The target was the human U8 snoRNA-decapping enzyme.

Target sequence: MAGARRLELGEALALGSGWRHACHALLYAPDPGMLFGRIPLRYAILMQMRFDGRLGFPGGFVDTQDRSLEDGLNRELREELGEAAAAFRVERTDYRSSHVGSGPRVVAHFYAKRLTLEELLAVEAGATRAKDHGLEVLGLVRVPLYTLRDGVGGLPTFLENSFIGSAREQLLEALQDLGLLQSGSISGLKIPAHH

Starting minibinder sequence: MSILIRLSKYRQVRIAQDPEDPNRYILYLEAVEPSPEEPPVKLGTFDVHENIVELILEYIRNLKIGD

Here is the predicted structure of the unmutated complex.
Amino acid sequence: MAGARRLELGEALALGSGWRHACHALLYAPDPGMLFGRIPLRYAILMQMRFDGRLGFPGGFVDTQDRSLEDGLNRELREELGEAAAAFRVERTDYRSSHVGSGPRVVAHFYAKRLTLEELLAVEAGATRAKDHGLEVLGLVRVPLYTLRDGVGGLPTFLENSFIGSAREQLLEALQDLGLLQSGSISGLKIPAHH
Amino acid sequence: MSILIRLSKYRQVRIAQDPEDPNRYILYLEAVEPSPEEPPVKLGTFDVHENIVELILEYIRNLKIGD
Repeated sequence: MAGARRLELGEALALGSGWRHACHALLYAPDPGMLFGRIPLRYAILMQMRFDGRLGFPGGFVDTQDRSLEDGLNRELREELGEAAAAFRVERTDYRSSHVGSGPRVVAHFYAKRLTLEELLAVEAGATRAKDHGLEVLGLVRVPLYTLRDGVGGLPTFLENSFIGSAREQLLEALQDLGLLQSGSISGLKIPAHH
Repeated sequence: MSILIRLSKYRQVRIAQDPEDPNRYILYLEAVEPSPEEPPVKLGTFDVHENIVELILEYIRNLKIGD
């Protein structure tokens, strides 16, 4: 397997004290809106755009004082997304995956949390970057779940962006596992591949 | 004030300052000719930043949503 190795949560939690744990979350909500009055949006899904243009999910490292992965994740979400993130809590039942990269002793845990649209809109309205170091997040984008008639515009070309870490794989896996894509949409591998 | 990026004969992106937060911009995808049947769709929200226009343009170009 190229890149990050997937671990079971139990294995990840058994790693020694020299390991750092990062947690990130995909926040999504049902969205009844229509693109061009015709194409269902289906869901609003948030990702962060960093100053260098790379896309990622909100989250960060769990502190030694956090009582759990989820406590650390929710603390980081409030720090990055502001007070609107206090209206909900990401829980163990939202857990999706853990991965270890080839770099120094870091394991990344990924969660997907369903919100009401009102909660998600509040996050967008109140989200200012609160972290002072590495203040590299410029804003939030909505993941386009639609694909235009050319088979390219929307999600296929969105996936051609640069992503930080495993965010691209985390997004695709979550979209599939949670049933957030229409049948056949992922087969839209019209994403240019280098030959 | 808003910045308009024409994508095609029928579609544009509007970069609008948030009326409730002057340090934020909201990106809308919308019809060039206003229509109540085609309300704007939010693409994202961004903080005011020195190079924000350049990064937004790159992002919008990569979405290929003008047609």

All structures here were computed, so every effect on binding is a prediction rather than a measurement.

In the first round, incorporating Arg11→Tyr + Arg24→Leu + Leu43→Glu into the binder was predicted to reduce affinity sharply. Arg11 had rested against target Phe36, Arg24 had hydrogen-bonded to the backbone of target Glu124 and Ala125, and Leu43, in the binder's fourth strand, had paired backbones with target Arg142. The mutant could not be placed reliably on the target, so the starting design remained the current lead.

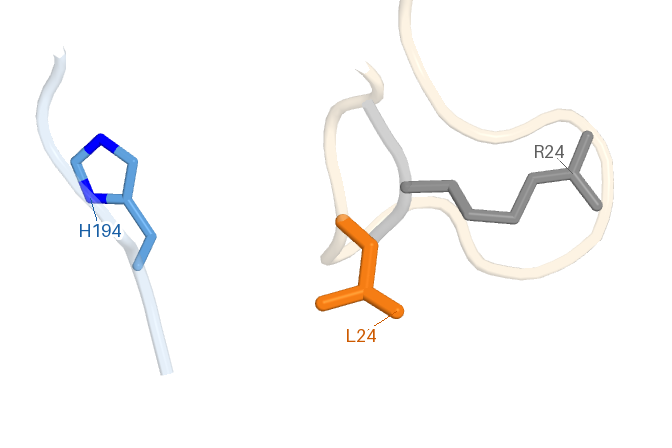
Arg24→Leu near target His194, with the earlier binder overlaid on the new pose (old side chain gray, new side chain orange, target residues blue). Dashes in these pictures mark polar contacts in a single prediction; some don't hold up in repeat predictions, and the text doesn't count them.

Versus the current lead, Pro19→Glu + Glu58→Gln + Gly66→Val was predicted to bind far worse. None of these positions had made a steady target contact, yet no dependable binding mode emerged. Replacing a loop proline and a loop glycine may have altered the binder's shape, but the contacts offered no explanation.

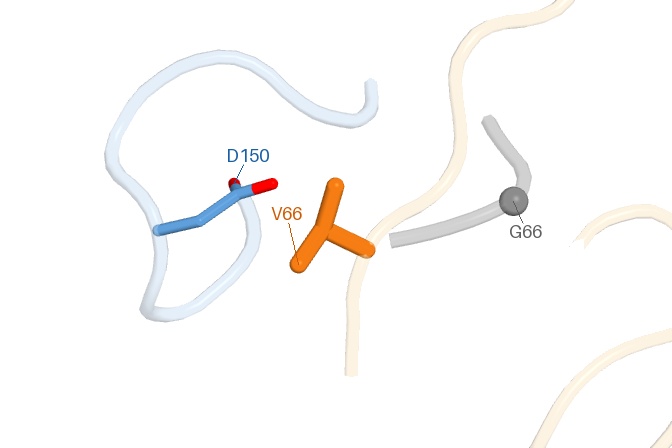
Gly66→Val near target Asp150, with the earlier binder overlaid on the new pose.

Ile60→Val strengthened predicted binding and gave a new lead. Neither side chain at this helix position touched the target steadily. Elsewhere, binder Asp21 gained a salt bridge to target Arg129, while binder Arg24 approached that same positive charge and lost its hydrogen bond to target Glu124. Any benefit of the smaller side chain was presumably indirect.

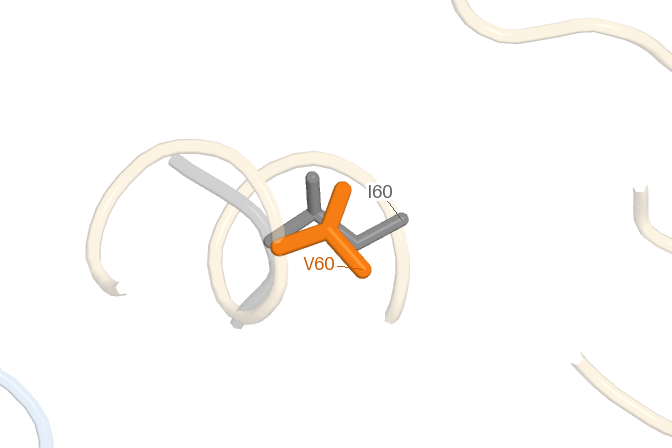
Ile60→Val, with no target residue close enough to draw.

Incorporating Glu38→Ile + Ile52→Trp + Leu55→Val was expected to lower affinity greatly. The binder's loop residue Glu38 had lain against target Phe36, and its helix residues Ile52 and Leu55 against target Leu138. Enlarging one helix side chain while shortening its neighbor may have spoiled their fit, although the new complex was too uncertain to confirm this.

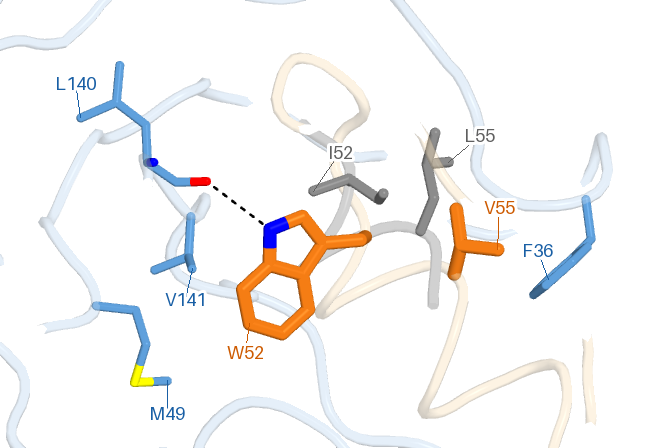
Ile52→Trp + Leu55→Val with target Phe36, Met49, Leu140 and Val141, the earlier binder overlaid on the new pose.

Compared with the current lead, Arg24→Tyr + His49→Lys + Leu63→Phe bound far worse in the model. Tyr24 packed against target Thr128 in place of a hydrogen bond to target Ala125, and Lys49 gave up the histidine's contacts with target Phe51 and Leu138. Phe63 reached target Pro144 but lacked the leucine's packing against target Phe158 and its backbone hydrogen bonds to target Gly154 and Thr157. These losses probably outweighed the new contacts.

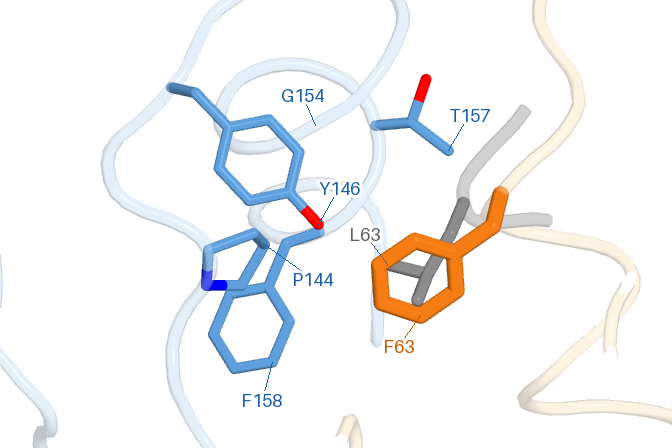
Leu63→Phe among target Pro144, Tyr146, Gly154, Thr157 and Phe158.

Ser2→Glu greatly weakened predicted binding. This loop position had no steady target contact before or after, but binder Leu63 lost its hold on target Gly154 and Phe158. How the added charge could have caused that was unclear.

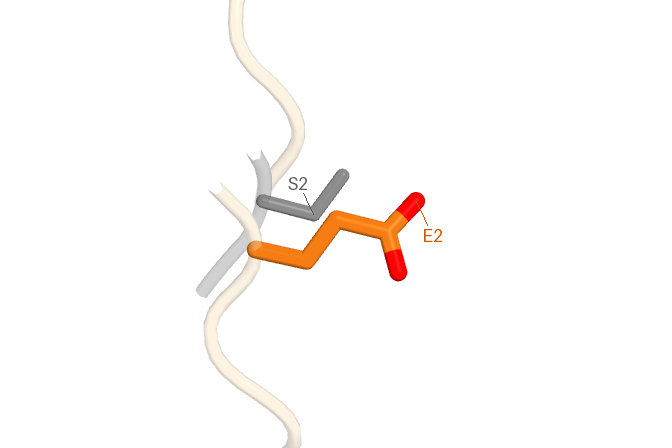
Ser2→Glu, with no target residue close enough to draw.

Introducing Glu38→Arg + Asn62→Lys + Leu63→Thr was predicted to cut affinity steeply. Glu38 had contacted target Phe36, Asn62 and Leu63 had both hydrogen-bonded to target Thr157, and Leu63 had also engaged target Gly154 and Phe158. No trustworthy pose remained, and the effect of added positive charge could not be separated from that of losing the leucine.

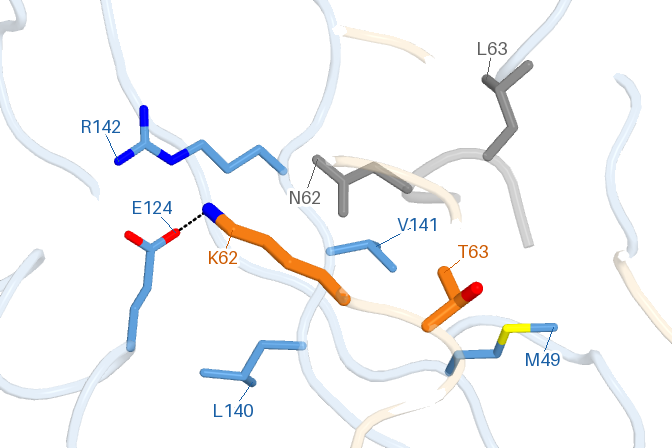
Asn62→Lys + Leu63→Thr with target Met49, Glu124, Leu140, Val141 and Arg142, the earlier binder overlaid on the new pose.

Against the current lead, Val41→Glu + His49→Phe + Tyr59→Ile was computed to bind far worse. All three original residues had covered nonpolar target side chains: Leu35 and Leu41 under binder Val41, Phe51 and Leu138 under His49, and Met49, Val141 and Phe158 under Tyr59. The mutant's placement was uncertain, though a carboxylate beside two leucines was one plausible liability.

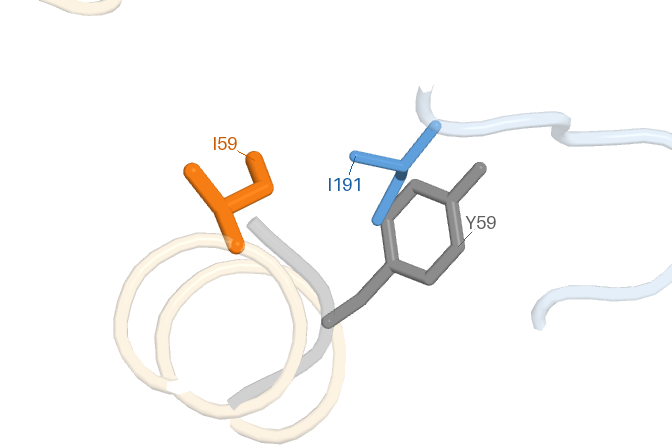
Tyr59→Ile near target Ile191, with the earlier binder overlaid on the new pose.

Glu37→Asp + Lys42→Gln + Asp47→Phe severely weakened modeled binding. Glu37 had only grazed the target, whereas Lys42 had formed a salt bridge with target Glu124 and Asp47 a backbone hydrogen bond with target Leu138. Without a credible new complex, the loss could not be traced to any one contact.

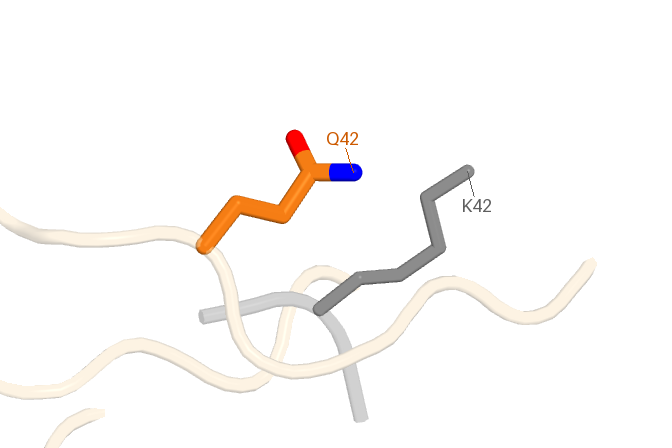
Lys42→Gln, with the earlier binder overlaid on the new pose and no target residue close enough to draw.

Incorporating Glu37→Tyr + Glu38→Val + Ile65→Phe was predicted to reduce affinity greatly. The two loop glutamates had sat by target Phe36, and Ile65 against target Leu148. Although nonpolar replacements might have seemed suited to such neighbors, the model found no convincing pose.

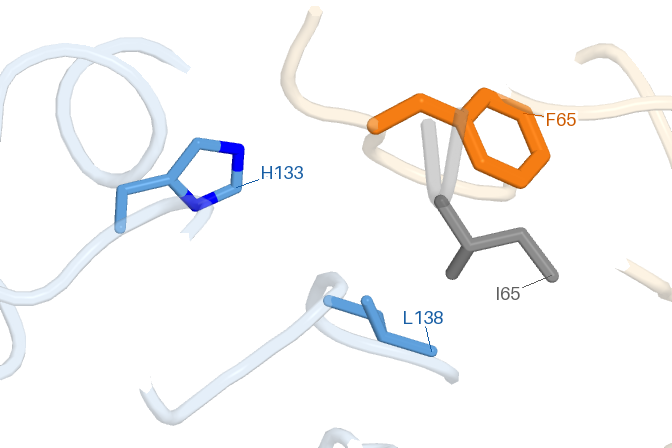
Ile65→Phe near target His133 and Leu138, with the earlier binder overlaid on the new pose.

Versus the current lead, Ile52→Gln + Tyr59→Phe + Asp67→Gly was predicted to bind slightly better, and all three mutations were carried forward. The pose shifted. Phe59 kept the contact with target Met49 but exchanged target Val141 and Phe158 for Phe51, Asp52, Gly53 and Leu138, a site that perhaps suited a ring without a hydroxyl. Gln52 let go of target Leu138, and position 67 still only brushed target Leu148. Binder Tyr10, Ala31 and Glu33 gathered around target Phe36 as binder Arg11 left it, and the salt bridge from binder Asp21 was lost.

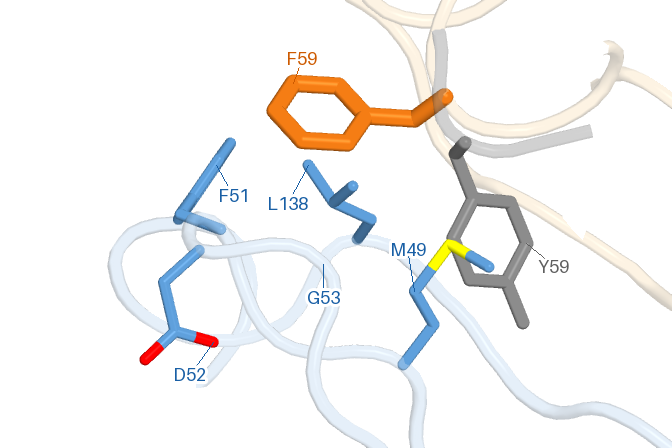
Tyr59→Phe with target Met49, Phe51, Asp52, Gly53 and Leu138, the earlier binder overlaid on the new pose.

Lys42→Asn left predicted binding essentially unchanged. The lysine had formed a salt bridge with target Glu124 while lying near the positive target Arg142, and the shorter asparagine scarcely reached either. Removing an attraction and a repulsion together may have had little net effect. The lead kept Lys42.

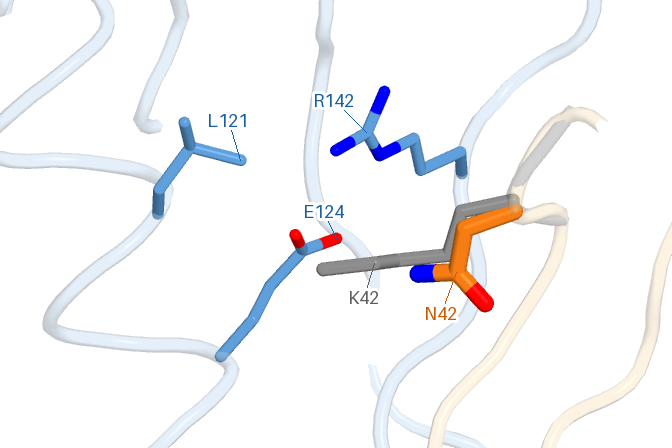
Lys42→Asn beside target Leu121, Glu124 and Arg142.

Introducing Glu33→Gln + Gly44→Tyr + Leu63→Thr was expected to lower affinity sharply. Glu33 had touched target Phe36 and paired with the charge of target Arg38, Gly44 had skimmed target Leu140 and Val141, and Leu63 now sat against target Met49 and Leu55. With no reliable pose, a lost salt bridge, a crowded strand and poorer nonpolar packing all remained possible causes.

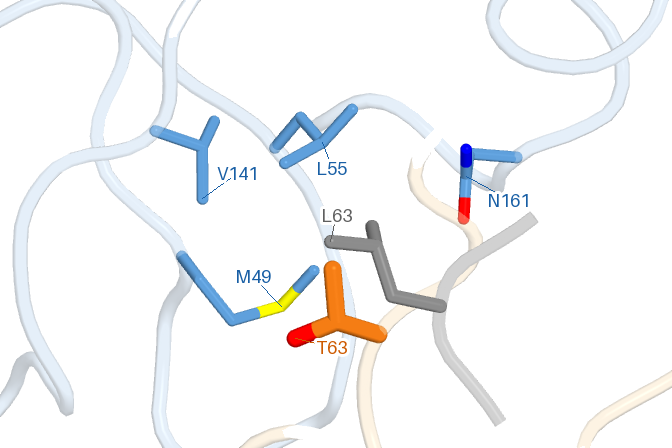
Leu63→Thr with target Met49, Leu55, Val141 and Asn161.

Relative to the current lead, Gly67→Gln bound about equally well in the model and was not kept. The terminal glutamine packed against target Leu148, but other contacts lapsed, including that of binder Ile56 with target Leu138. The gains and losses apparently balanced.

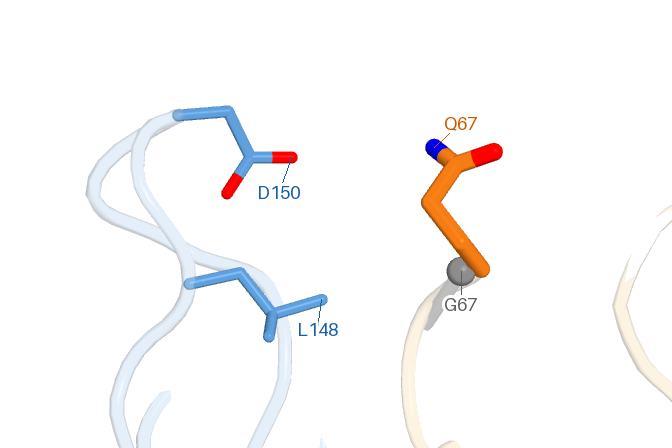
Gly67→Gln beside target Leu148 and Asp150.

Val41→Met + Asp47→Thr + Gly66→Thr greatly weakened predicted binding. Met41 added target Met34 to the valine's two leucine partners, Thr47 hydrogen-bonded to target Thr128, His133 and Leu138, and Thr66 made only glancing contacts. Binder Lys42 lost its packing against target Arg142, as did binder Phe59 against target Phe51, but the contacts did not readily explain so large a decline.

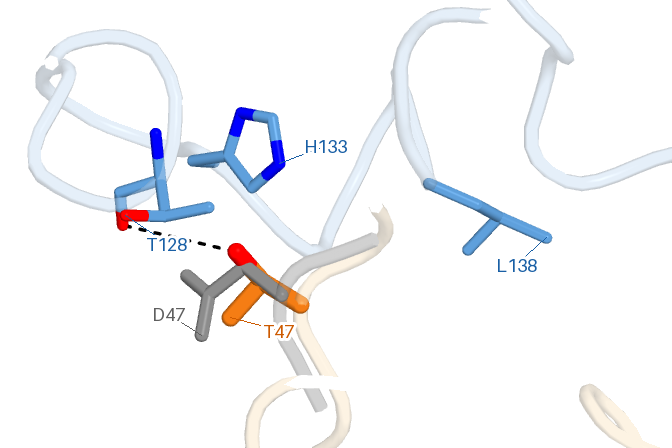
Asp47→Thr among target Thr128, His133 and Leu138.

Incorporating Ala31→Ile was predicted to reduce affinity. The larger side chain, on the third strand, kept its contact with target Phe36 and added target Leu35. However, binder Glu38 no longer packed against target Gly37, nor binder Lys42 against target Glu124 and Arg142, suggesting that the extra bulk displaced its neighbors.

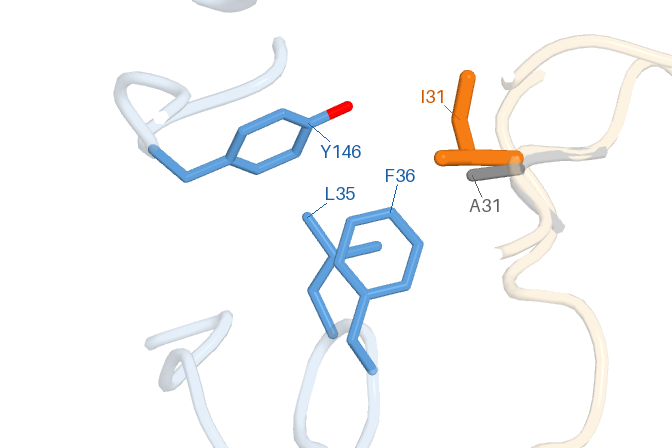
Ala31→Ile beside target Leu35, Phe36 and Tyr146.

Versus the current lead, Glu33→Met + Leu43→Phe + Thr45→Phe was computed to bind far worse. Both strand positions kept their backbone hydrogen bonds, while Phe43 added packing against target Leu35 and Leu41, and Phe45 against target Glu124. Met33, however, lost the salt bridge to target Arg38, and binder positions 31, 33 and 38 ceased to pack against target Phe36. The looser grip on that loop may have cost more than the rings supplied.

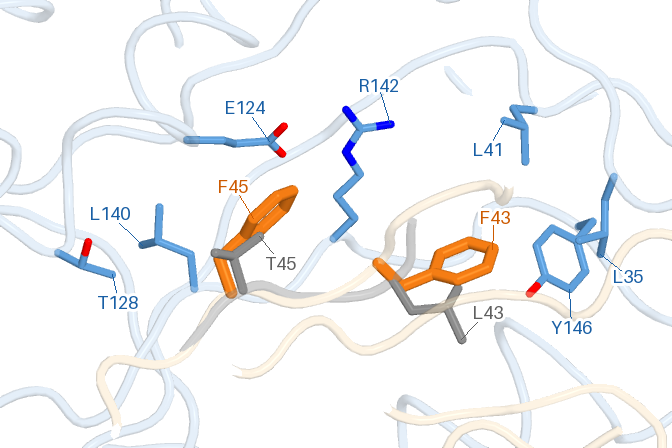
Leu43→Phe + Thr45→Phe with target Leu35, Leu41, Glu124, Thr128, Leu140, Arg142 and Tyr146.

Thr45→Asn left modeled binding about the same, and the lead kept its threonine. Asparagine preserved the backbone pairing with target Leu140 and added a hydrogen bond to the backbone of target Glu124. Such a bond may bring little when it merely replaces one to water.

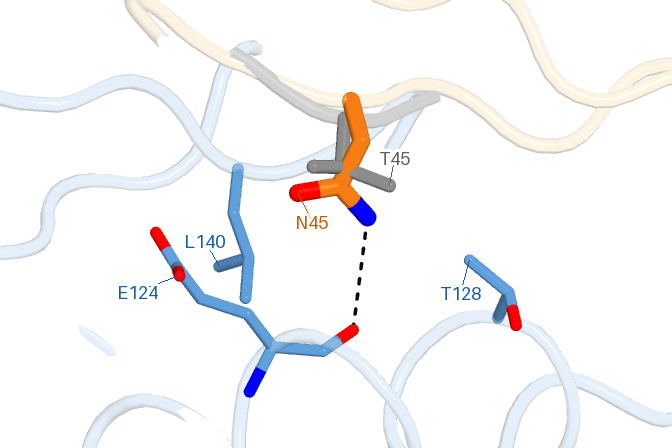
Thr45→Asn beside target Glu124, Thr128 and Leu140.

Incorporating Asp47→His + Val60→Ile + Gly66→Leu was predicted to boost affinity, and this variant became the lead. Where Asp47 had only rested against target Thr128, His47 also hydrogen-bonded to its backbone, packed against target His133 and paired backbones with target Leu138. Leu66 reached target Tyr146, and binder Ile65 gained a contact with target Phe158. The restored Ile60 still made no steady target contact. The added packing plausibly helped, but no round isolated His47 or Leu66.

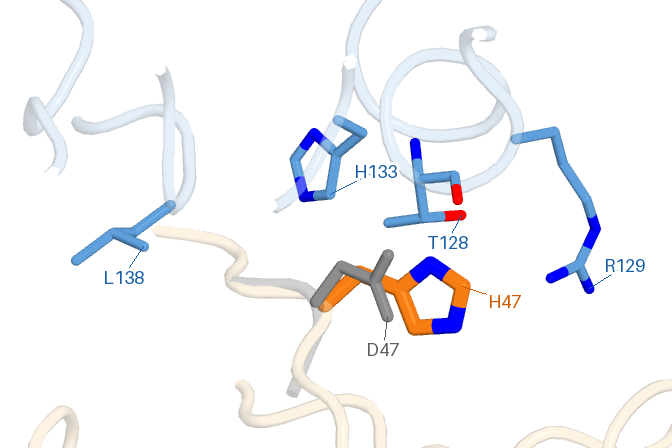
Asp47→His among target Thr128, Arg129, His133 and Leu138.

This last lead was the best design overall and was predicted to bind far better than the start. It carried Asp47→His + Ile52→Gln + Tyr59→Phe + Gly66→Leu + Asp67→Gly, with position 60 back at isoleucine.

Final sequence: MSILIRLSKYRQVRIAQDPEDPNRYILYLEAVEPSPEEPPVKLGTFHVHENQVELILEFIRNLKILG

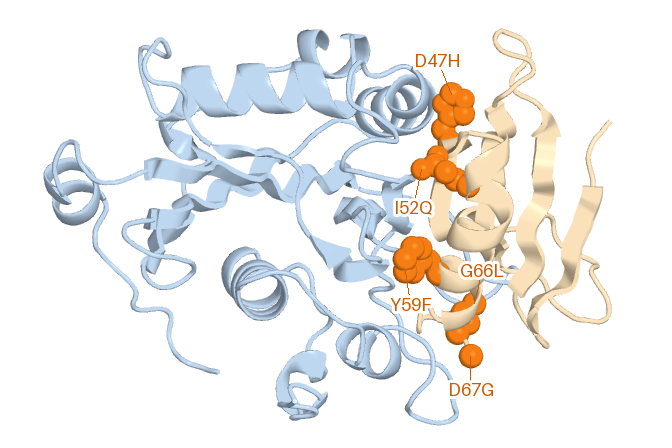
The whole final complex, with the target pale blue, the binder pale orange and side chains that differ from the start as orange spheres.

The predictions favored a binder whose fourth strand paired its backbone at positions 43, 45 and 47 with target Arg142, Leu140 and Leu138. Nonpolar side chains flanked this pairing: Val41 against target Leu35 and Leu41, and Phe46, Ile56, Phe59 and Leu63 across the patch around target Met49 and Leu138. In the binder's tail, Ile65 and Leu66 covered target Pro144, Phe158 and Tyr146. Target Phe36 was enclosed by binder Tyr10, Ala31, Glu33 and Glu38, with alanine preferred over isoleucine at 31.

Among polar residues, the favored design set His47 against target Thr128 and His133, and acidic side chains at 18 and 33 opposite target Arg129 and Arg38. Binder positions 42 and 45 tolerated asparagine, and 67 tolerated glutamine. The predictions disfavored glutamate at binder position 2 and, on evidence from combined mutations only, replacing Glu33, Glu38, Val41 or Leu63, or placing aromatic rings at 43 to 45. Extra contacts alone did not ensure better predicted binding, particularly when existing ones were lost.